The target is a PIN domain-containing protein from Leptospira.

Target sequence: MKDKVFLDTNLFIYNFDTENKTKHEKSKEIVLTALAGNNYVISYQVIQEFSNVALKKFQIPLKPKDLAIYLKRVMFPLCSVYYTNENILNAIEIRNRYKLSFYDSVLIGSAIEANCKTLLSEDLQDGLQIKGLQITNPFNSTIKKKK

Starting minibinder: MELMEFFSKKDQEALKEIYKIFKELYKKHGKIDKELIKKVKEEAKERLKNKGLTEEDIKEFVDFLKNEGLENYLPKR

Modelled complex:
Amino acid sequence: MKDKVFLDTNLFIYNFDTENKTKHEKSKEIVLTALAGNNYVISYQVIQEFSNVALKKFQIPLKPKDLAIYLKRVMFPLCSVYYTNENILNAIEIRNRYKLSFYDSVLIGSAIEANCKTLLSEDLQDGLQIKGLQITNPFNSTIKKKK
Amino acid sequence: MELMEFFSKKDQEALKEIYKIFKELYKKHGKIDKELIKKVKEEAKERLKNKGLTEEDIKEFVDFLKNEGLENYLPKR
């Protein structure tokens, strides 16, 4: 298995959303798989977005030391893309060409920079393909038949 | 719902081993204090030295367990 997969922020947020059992269990499975392998990546933008949500928007905000150890043991090991001048310039081109928000364009640009084949995202348009990157919503499976 | 459920398998196994070390040394030591914590950290460094964890990782895991999983051993007064 050599194709890289980029993980959007919501996958980590759903680790902490026990009220949405389906998305909670799916996101937990994906993140544990990512930690066991070496073909899953995130960018520093994902870390910043998660940290803000965990500290301010969770119904029960994470204590700072709990956030810190989660970052150290879960998110930092997956991060291989940081903000660069080229990352931002590429995002501007993507934004103008595909009519996406600036931060969505940075996310997509980071996935392309990491040479990912797939970007797993709930909020981006499922099925969108940009410069060889396939955007897939990991939560929108309508075929869940056991056989 | 423990935070460690989200950690890698390697990290979870290390935390379980550190918890065993805490239990073993607490039986002999009798209280949770700085000396016990130092002994747990030193023993954990020895038992986990070839598991891909730095000494700093191990210290952090011991402190994590001290603050989250060991309050049952604290004296009430």
């Amino acid at each position: 298995m050599k194709d890289k997969v980029f993980l959007d922020t919501n996958l980590f947020i759903y680790n902490f959303d026990t009220e949405n059992k389906t998305k909670h269990e799916k996101s937990k499975e994906i993140v544990l798989t990512a930690l066991a392998g070496n073909n899953y990546v995130i960018s520093y933008q994902v870390i910043q977005e998660f940290s803000n949500v965990a500290l301010k928007k969770f119904q029960i905000p994470l204590k700072p030391k709990d956030l810190a150890i989660y970052l150290k043991r879960v998110m930092f090991p997956l991060c291989s893309v940081y903000y660069t001048n080229e990352n931002i310039l590429n995002a501007i081109e993507i934004r103008n060409r595909y009519k996406l928000s600036f931060y969505d364009s940075v996310l997509i640009g980071s996935a392309i920079e990491a040479n990912c084949k797939t970007l797993l995202s709930e909020d981006l348009q499922d099925g969108l393909q940009i410069k060889g990157l396939q955007i897939t919503n990991p939560f929108n499976s309508t075929i869940k038949k056991k056989k | 719902m423990e935070l460690m459920e989200f950690f890698s398998k390697k990290d979870q196994e290390a935390l379980k081993e550190i918890y065993k070390i805490f239990k073993e040394l607490y039986k002999k030591h009798g209280k949770i204090d700085k000396e016990l914590i130092k002994k747990v950290k030193e023993e954990a460094k020895e038992r986990l030295k070839n598991k891909g964890l730095t000494e700093e990782d191990i210290k952090e895991f011991v402190d994590f367990l001290k603050n989250e999983g060991l309050e049952n051993y604290l004296p009430k007064r």

All structures and binding outcomes here are computed predictions, with no measurements behind them.

The predicted binding call for Glu60Asp + Phe64Trp against the starting design is a gain. Both sit in the binder's third helix. Asp60 keeps the salt bridge to target Lys72 but no longer reaches target Ile69. Trp64 still lies against Ile69 and adds a hydrogen bond to target Asp66, which phenylalanine cannot donate. That bond may help, as may new packing of binder Asp57 and Asn67 against target Arg73 and Lys65. This variant becomes the reference, the design on which further substitutions are made.

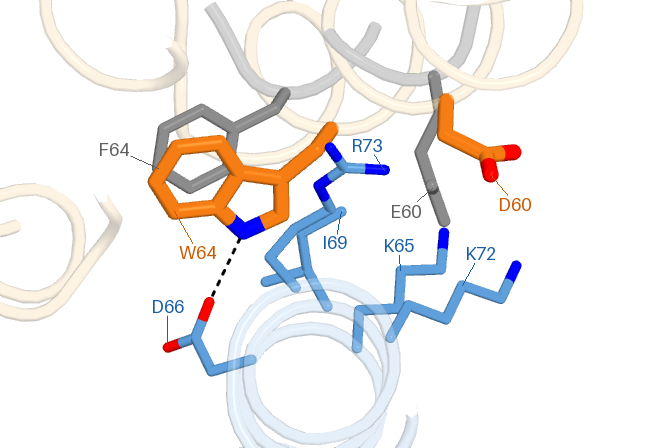
Glu60Asp + Phe64Trp, with old side chains gray, new ones orange, and target Lys65, Asp66, Ile69, Lys72 and Arg73 blue. Here and below, any dashes link polar atoms that lie close in one sampled model; only those that persist from model to model count as bonds in the text.

Relative to the reference, Phe6Leu + Phe7Met is predicted to bind better. In the binder's N-terminal loop, Leu6 keeps target Asn15, Phe16, Lys28 and Tyr70 while losing His24. Met7 keeps target Ile69 and Arg73 while losing Tyr70 and Val74, and binder Met1 picks up target Thr18. Flexible aliphatic chains may fit here more easily than rings, despite touching less. Both substitutions carry forward.

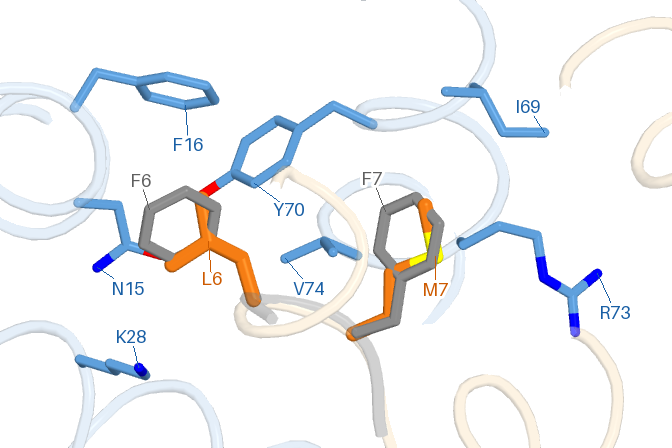
Phe6Leu + Phe7Met among target Asn15, Phe16, Lys28, Ile69, Tyr70, Arg73 and Val74.

Taken as a set, Glu5Arg + Gln12Met + Asn67Gln appears to strongly disfavor predicted binding. In the reference, loop residue Glu5 pairs with target Lys28, first-helix Gln12 grazes target Leu32, and Asn67 rests against target Lys65. The variant cannot be placed reliably, so its contacts are unknown, although putting arginine opposite a lysine is a plausible liability. The reference stands.

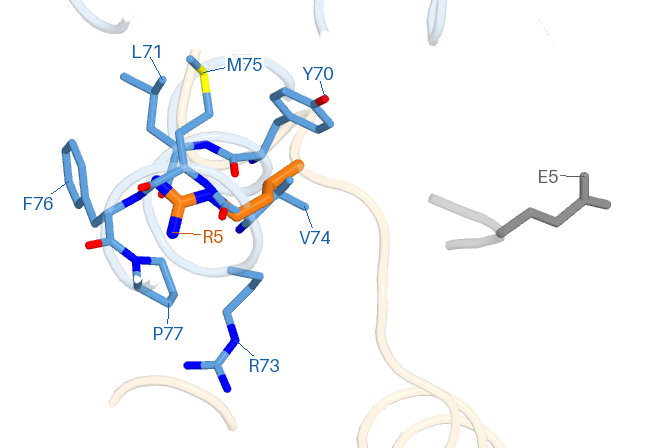
Glu5Arg laid onto the reference pose, with target residues including Tyr70, Arg73 and Val74.

The computed call for Leu6Asn + Phe61Trp is a large loss. Asn6 stays against target Asn15, Phe16 and Tyr70 but loses Lys28. In the third helix, Trp61 covers target Ile69 and Arg73 as phenylalanine did, and binder Met7 regains target Tyr70. Burying a polar amide beside aromatic rings could be costly, but so could the bulkier tryptophan. Neither is kept.

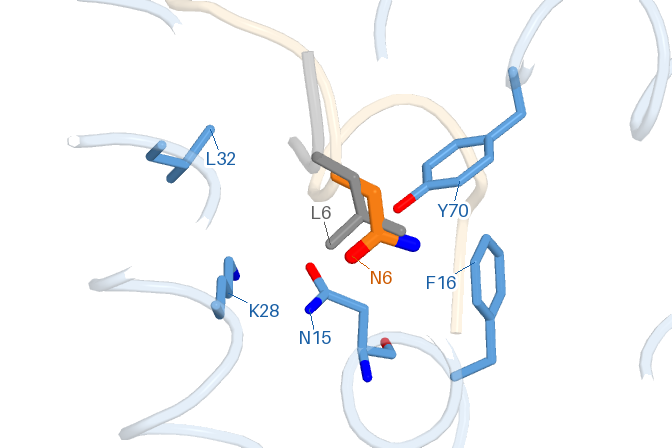
Leu6Asn beside target Asn15, Phe16, Lys28, Leu32 and Tyr70.

Compared with the reference, Glu5Asn + Glu68Ser is expected to bind far worse, and it is dropped. It removes the charges behind the Glu5 salt bridge to target Lys28 and the third-helix Glu68 bridge to target Lys63. No dependable pose emerges. Glu68 also sits near the like-charged target Asp66, but any relief from that repulsion seems insufficient to compensate.

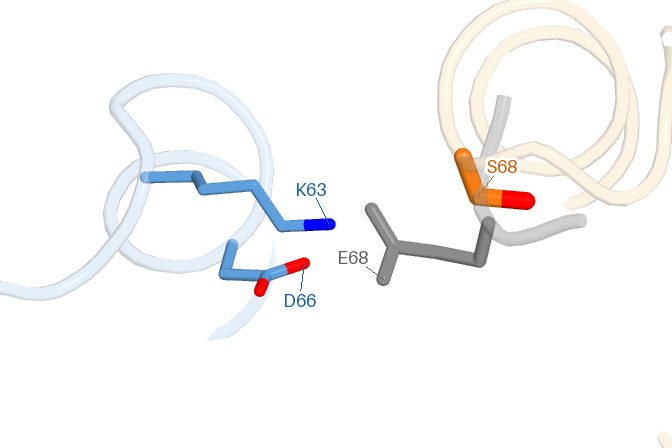
Glu68Ser overlaid on the reference pose near target Lys63 and Asp66.

Taken together, Leu6Glu + Asn67Ser + Glu68Asp appears to disfavor modelled binding. The binder adopts a different pose, in which Glu6 has no stable partner. Positions 67 and 68 leave target Lys65 and Lys63 and only brush target Lys28 and His24. A charge may be unwelcome in leucine's partly aromatic site, though the helix substitutions could also contribute. The reference is unchanged.

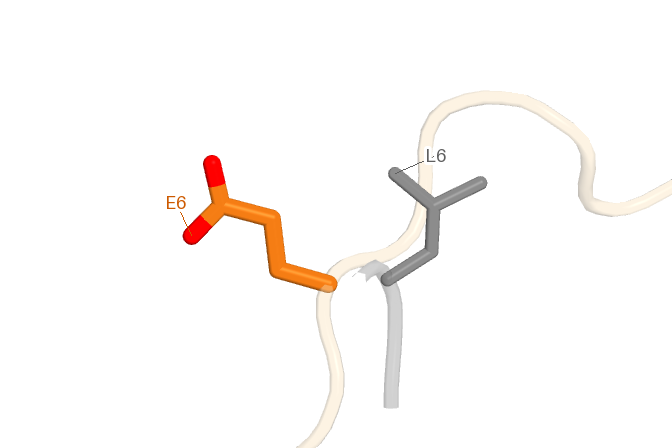
Leu6Glu with the old binder laid onto the new pose, and no target residue close enough to draw.

For Ser8Tyr + Asp57Glu + Phe61Tyr, the predicted call is a large loss. Beforehand, loop residue Ser8 touches target Leu35, third-helix Asp57 pairs with target Arg73, and Phe61 lies over target Ile69 and Arg73. The variant's placement is too uncertain to explain the result. Extra bulk at 8 or a buried hydroxyl at 61 are possibilities, and nothing is retained.

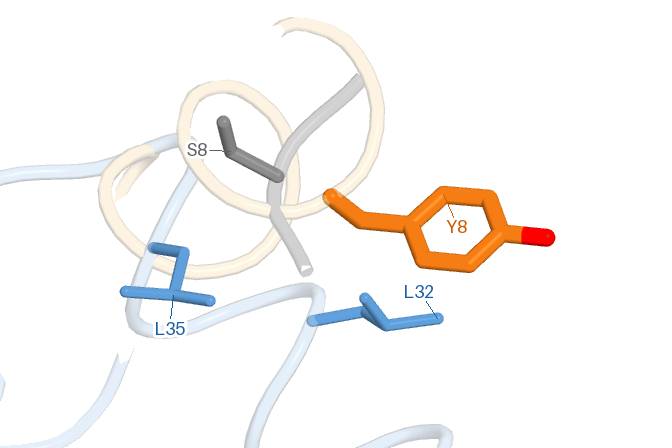
Ser8Tyr superimposed on the reference pose beside target Leu32 and Leu35.

Against the reference, Leu3Tyr + Met7Glu + Asp57Thr is predicted to bind far worse and is discarded. It enlarges loop residue Leu3, which nestles against target Phe16, Asp66 and Tyr70. It also puts a charge where Met7 meets target Ile69 and removes the acid through which Asp57 pairs with target Arg73. Any of these could hurt, and there is no trustworthy pose to distinguish them.

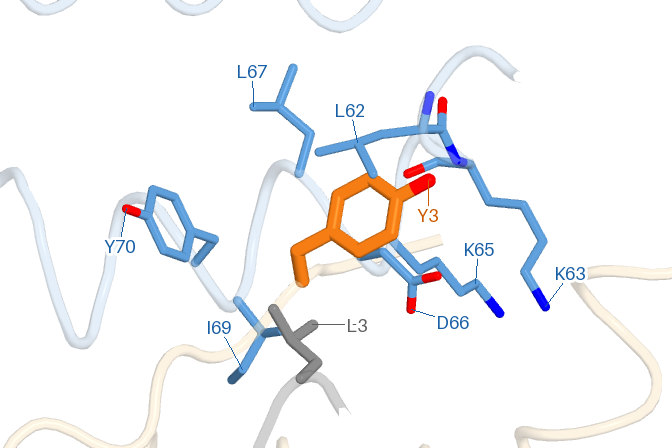
Leu3Tyr laid onto the reference pose, with target residues including Asp66, Ile69 and Tyr70.

As a group, Glu5Trp + Phe61Val + Glu68Asp appears to sharply weaken predicted binding. Again the complex is too uncertain to read. Tryptophan cannot replace the salt bridge to target Lys28, valine offers less surface to target Ile69 and Arg73, and aspartate has less reach toward target Lys63. All are plausible costs, and the reference stays.

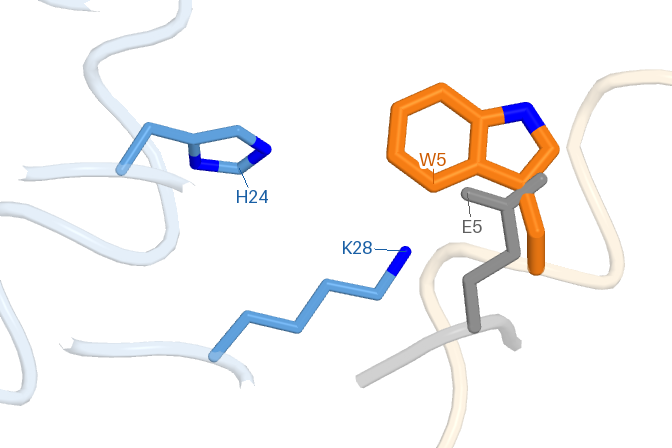
Glu5Trp overlaid on the reference pose near target His24 and Lys28.

The modelled call for Asp57Trp + Glu68Asn is a large loss. Trp57 still leans on target Arg73, but without the salt bridge. Asn68 trades the bridge to target Lys63 for a hydrogen bond to target Asp66. This suggests that neutral contacts are a poor exchange for charge pairing at one or both sites. Neither substitution carries forward.

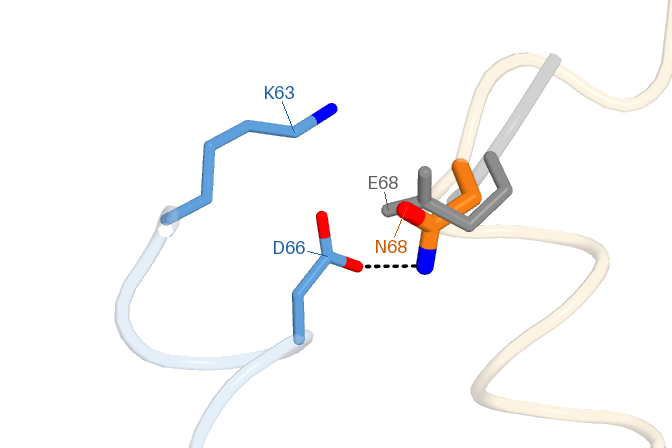
Glu68Asn with target Lys63 and Asp66.

Relative to the reference, Leu53Phe + Asn67Asp + Arg77Gln is expected to bind better. Asp67 keeps its packing against target Lys65 and adds a salt bridge with little change in shape. Loop position 53 only skims target Arg73 before and after, terminal position 77 has no lasting contact either way, and binder Asp57 loses its packing against Arg73 while keeping the charge pair. The new bridge is the likeliest explanation, though it is not tested alone. All three substitutions enter the reference.

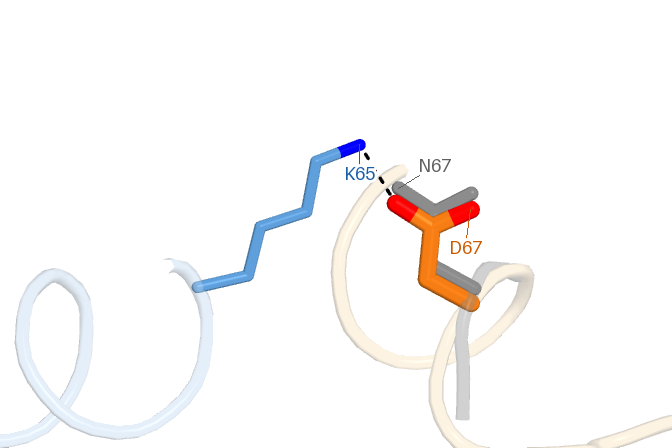
Asn67Asp beside target Lys65.

Taken together, Leu36Val + Ile37Ala + Asp57Glu appears neutral for predicted binding and is not adopted. Positions 36 and 37, in the binder's second helix, make no consistent target contact in either design. Glu57 preserves the bridge to target Arg73 and adds packing, without evident benefit. That tolerance casts more suspicion on the tyrosines in the earlier Ser8Tyr + Asp57Glu + Phe61Tyr variant, although the background differs.

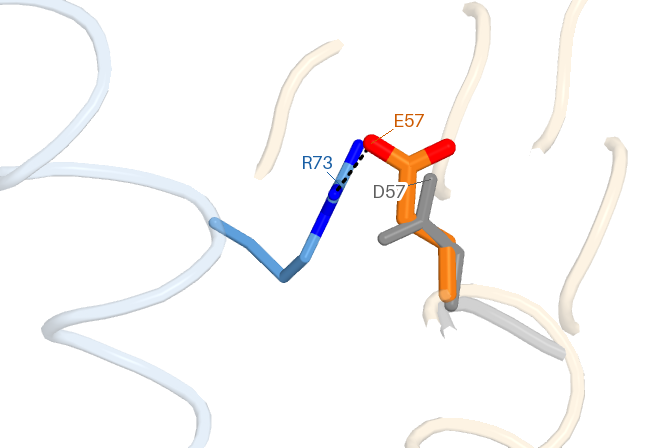
Asp57Glu beside target Arg73.

The computed call for Leu3Ile + Lys23Ala + Asp57Glu is essentially no change. Ile3 meets target Phe16, Asp66 and Tyr70 just as leucine does, consistent with their similar size and hydrophobicity. First-helix position 23 stays out of the interface, and Glu57 again pairs with and rests against target Arg73. The reference holds.

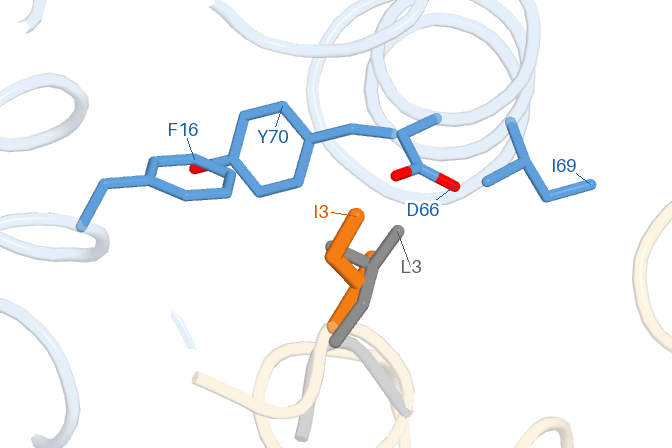
Leu3Ile among target Phe16, Asp66, Ile69 and Tyr70.

Compared with the reference, Leu3Ile + Asp57Glu is predicted to bind about the same and is also set aside. Ile3 and Glu57 repeat the contacts just described. Because the outcome is similar with binder Lys23 left in place, that lysine seems to matter little here.

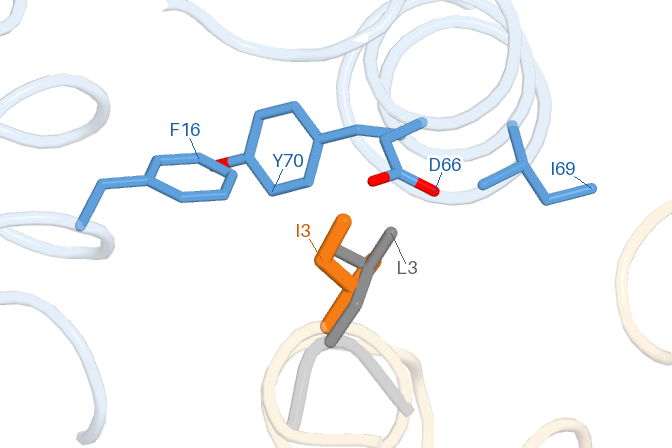
Leu3Ile in this variant, with target Phe16, Asp66, Ile69 and Tyr70.

As a set, Leu3Ile + Asn50Gly + Leu70Ile looks binding-neutral in the prediction. Ile3 keeps target Phe16 and Asp66 but this time loses Tyr70, with no apparent penalty. Binder loop positions 50 and 70 have no persistent target partner before or after, which may explain their tolerance. The reference remains.

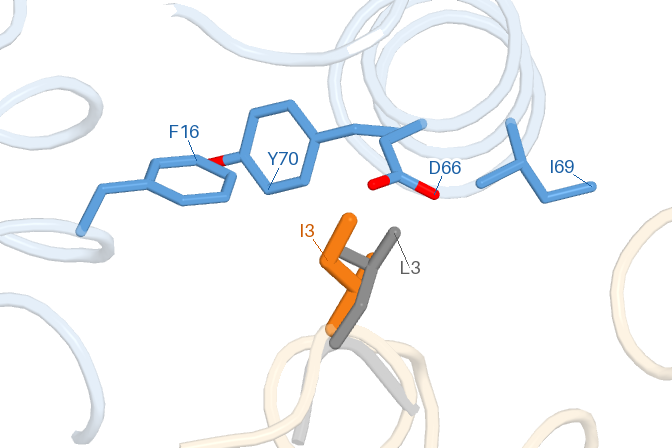
Leu3Ile shown against target Phe16, Asp66, Ile69 and Tyr70.

The predicted call for Glu68Ala + Asn72Glu is a large loss. Ala68 gives up the bridge to target Lys63 and finds no replacement, while binder loop position 72 lacks a stable contact in either form. The pose shifts, and binder Ser8 and Asp60 lose their packing against target Leu35 and Lys72. Glu68 may help hold the binder's orientation, since every variant that replaces it fares worse, though none changes it alone. Neither substitution is kept.

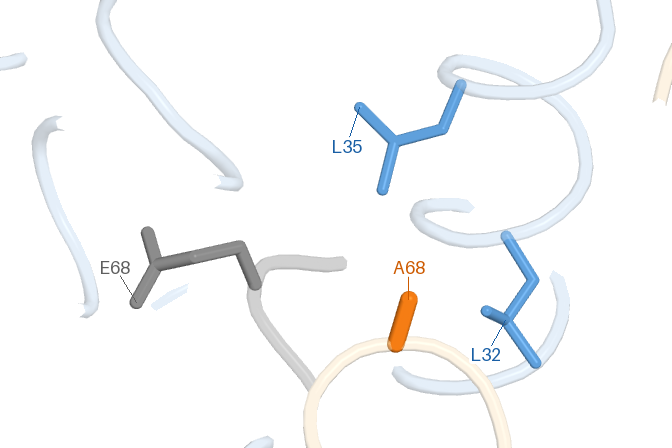
Glu68Ala with the old binder laid onto the new pose, showing target Leu32 and Leu35.

The best design overall carries Phe6Leu + Phe7Met + Leu53Phe + Glu60Asp + Phe64Trp + Asn67Asp + Arg77Gln. It is predicted to bind far better than the starting design, with a confidently modelled interface.

Final sequence: MELMELMSKKDQEALKEIYKIFKELYKKHGKIDKELIKKVKEEAKERLKNKGFTEEDIKDFVDWLKDEGLENYLPKQ

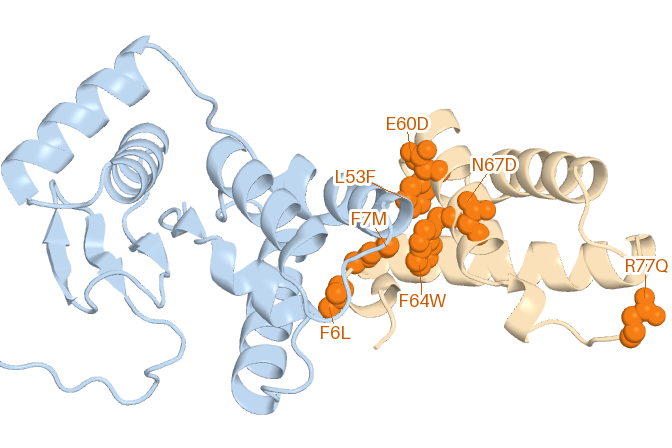
The final complex, with the target pale blue, the binder pale orange, and side chains that differ from the start as orange spheres.

The predictions favor a binder that meets this target's lysines and arginine with acids. Binder Glu5 pairs with target Lys28, Asp11 and Asp57 with target Arg73, Asp60 with target Lys72, Asp67 with target Lys65, and Glu68 with target Lys63. Either acid seems acceptable at 57, while glutamate is the safer choice at 68 despite the nearby target Asp66.

They also favor hydrophobic cover over target Phe16, Ile69 and Tyr70. In the binder's N-terminal loop, that means leucine or isoleucine at 3, leucine at 6 and methionine at 7, with the small Ser8 retained beside target Leu35. The third helix supplies Phe61 and Trp64, the latter also donating a hydrogen bond to target Asp66.

The changes to avoid, on these predictions, are removing the acids at binder positions 5, 57 or 68, putting polar or charged residues at 6 or 7, introducing tyrosine at 3 or 8, and replacing Phe61. Each warning comes from combined substitutions, so give most weight to those that recur across variants.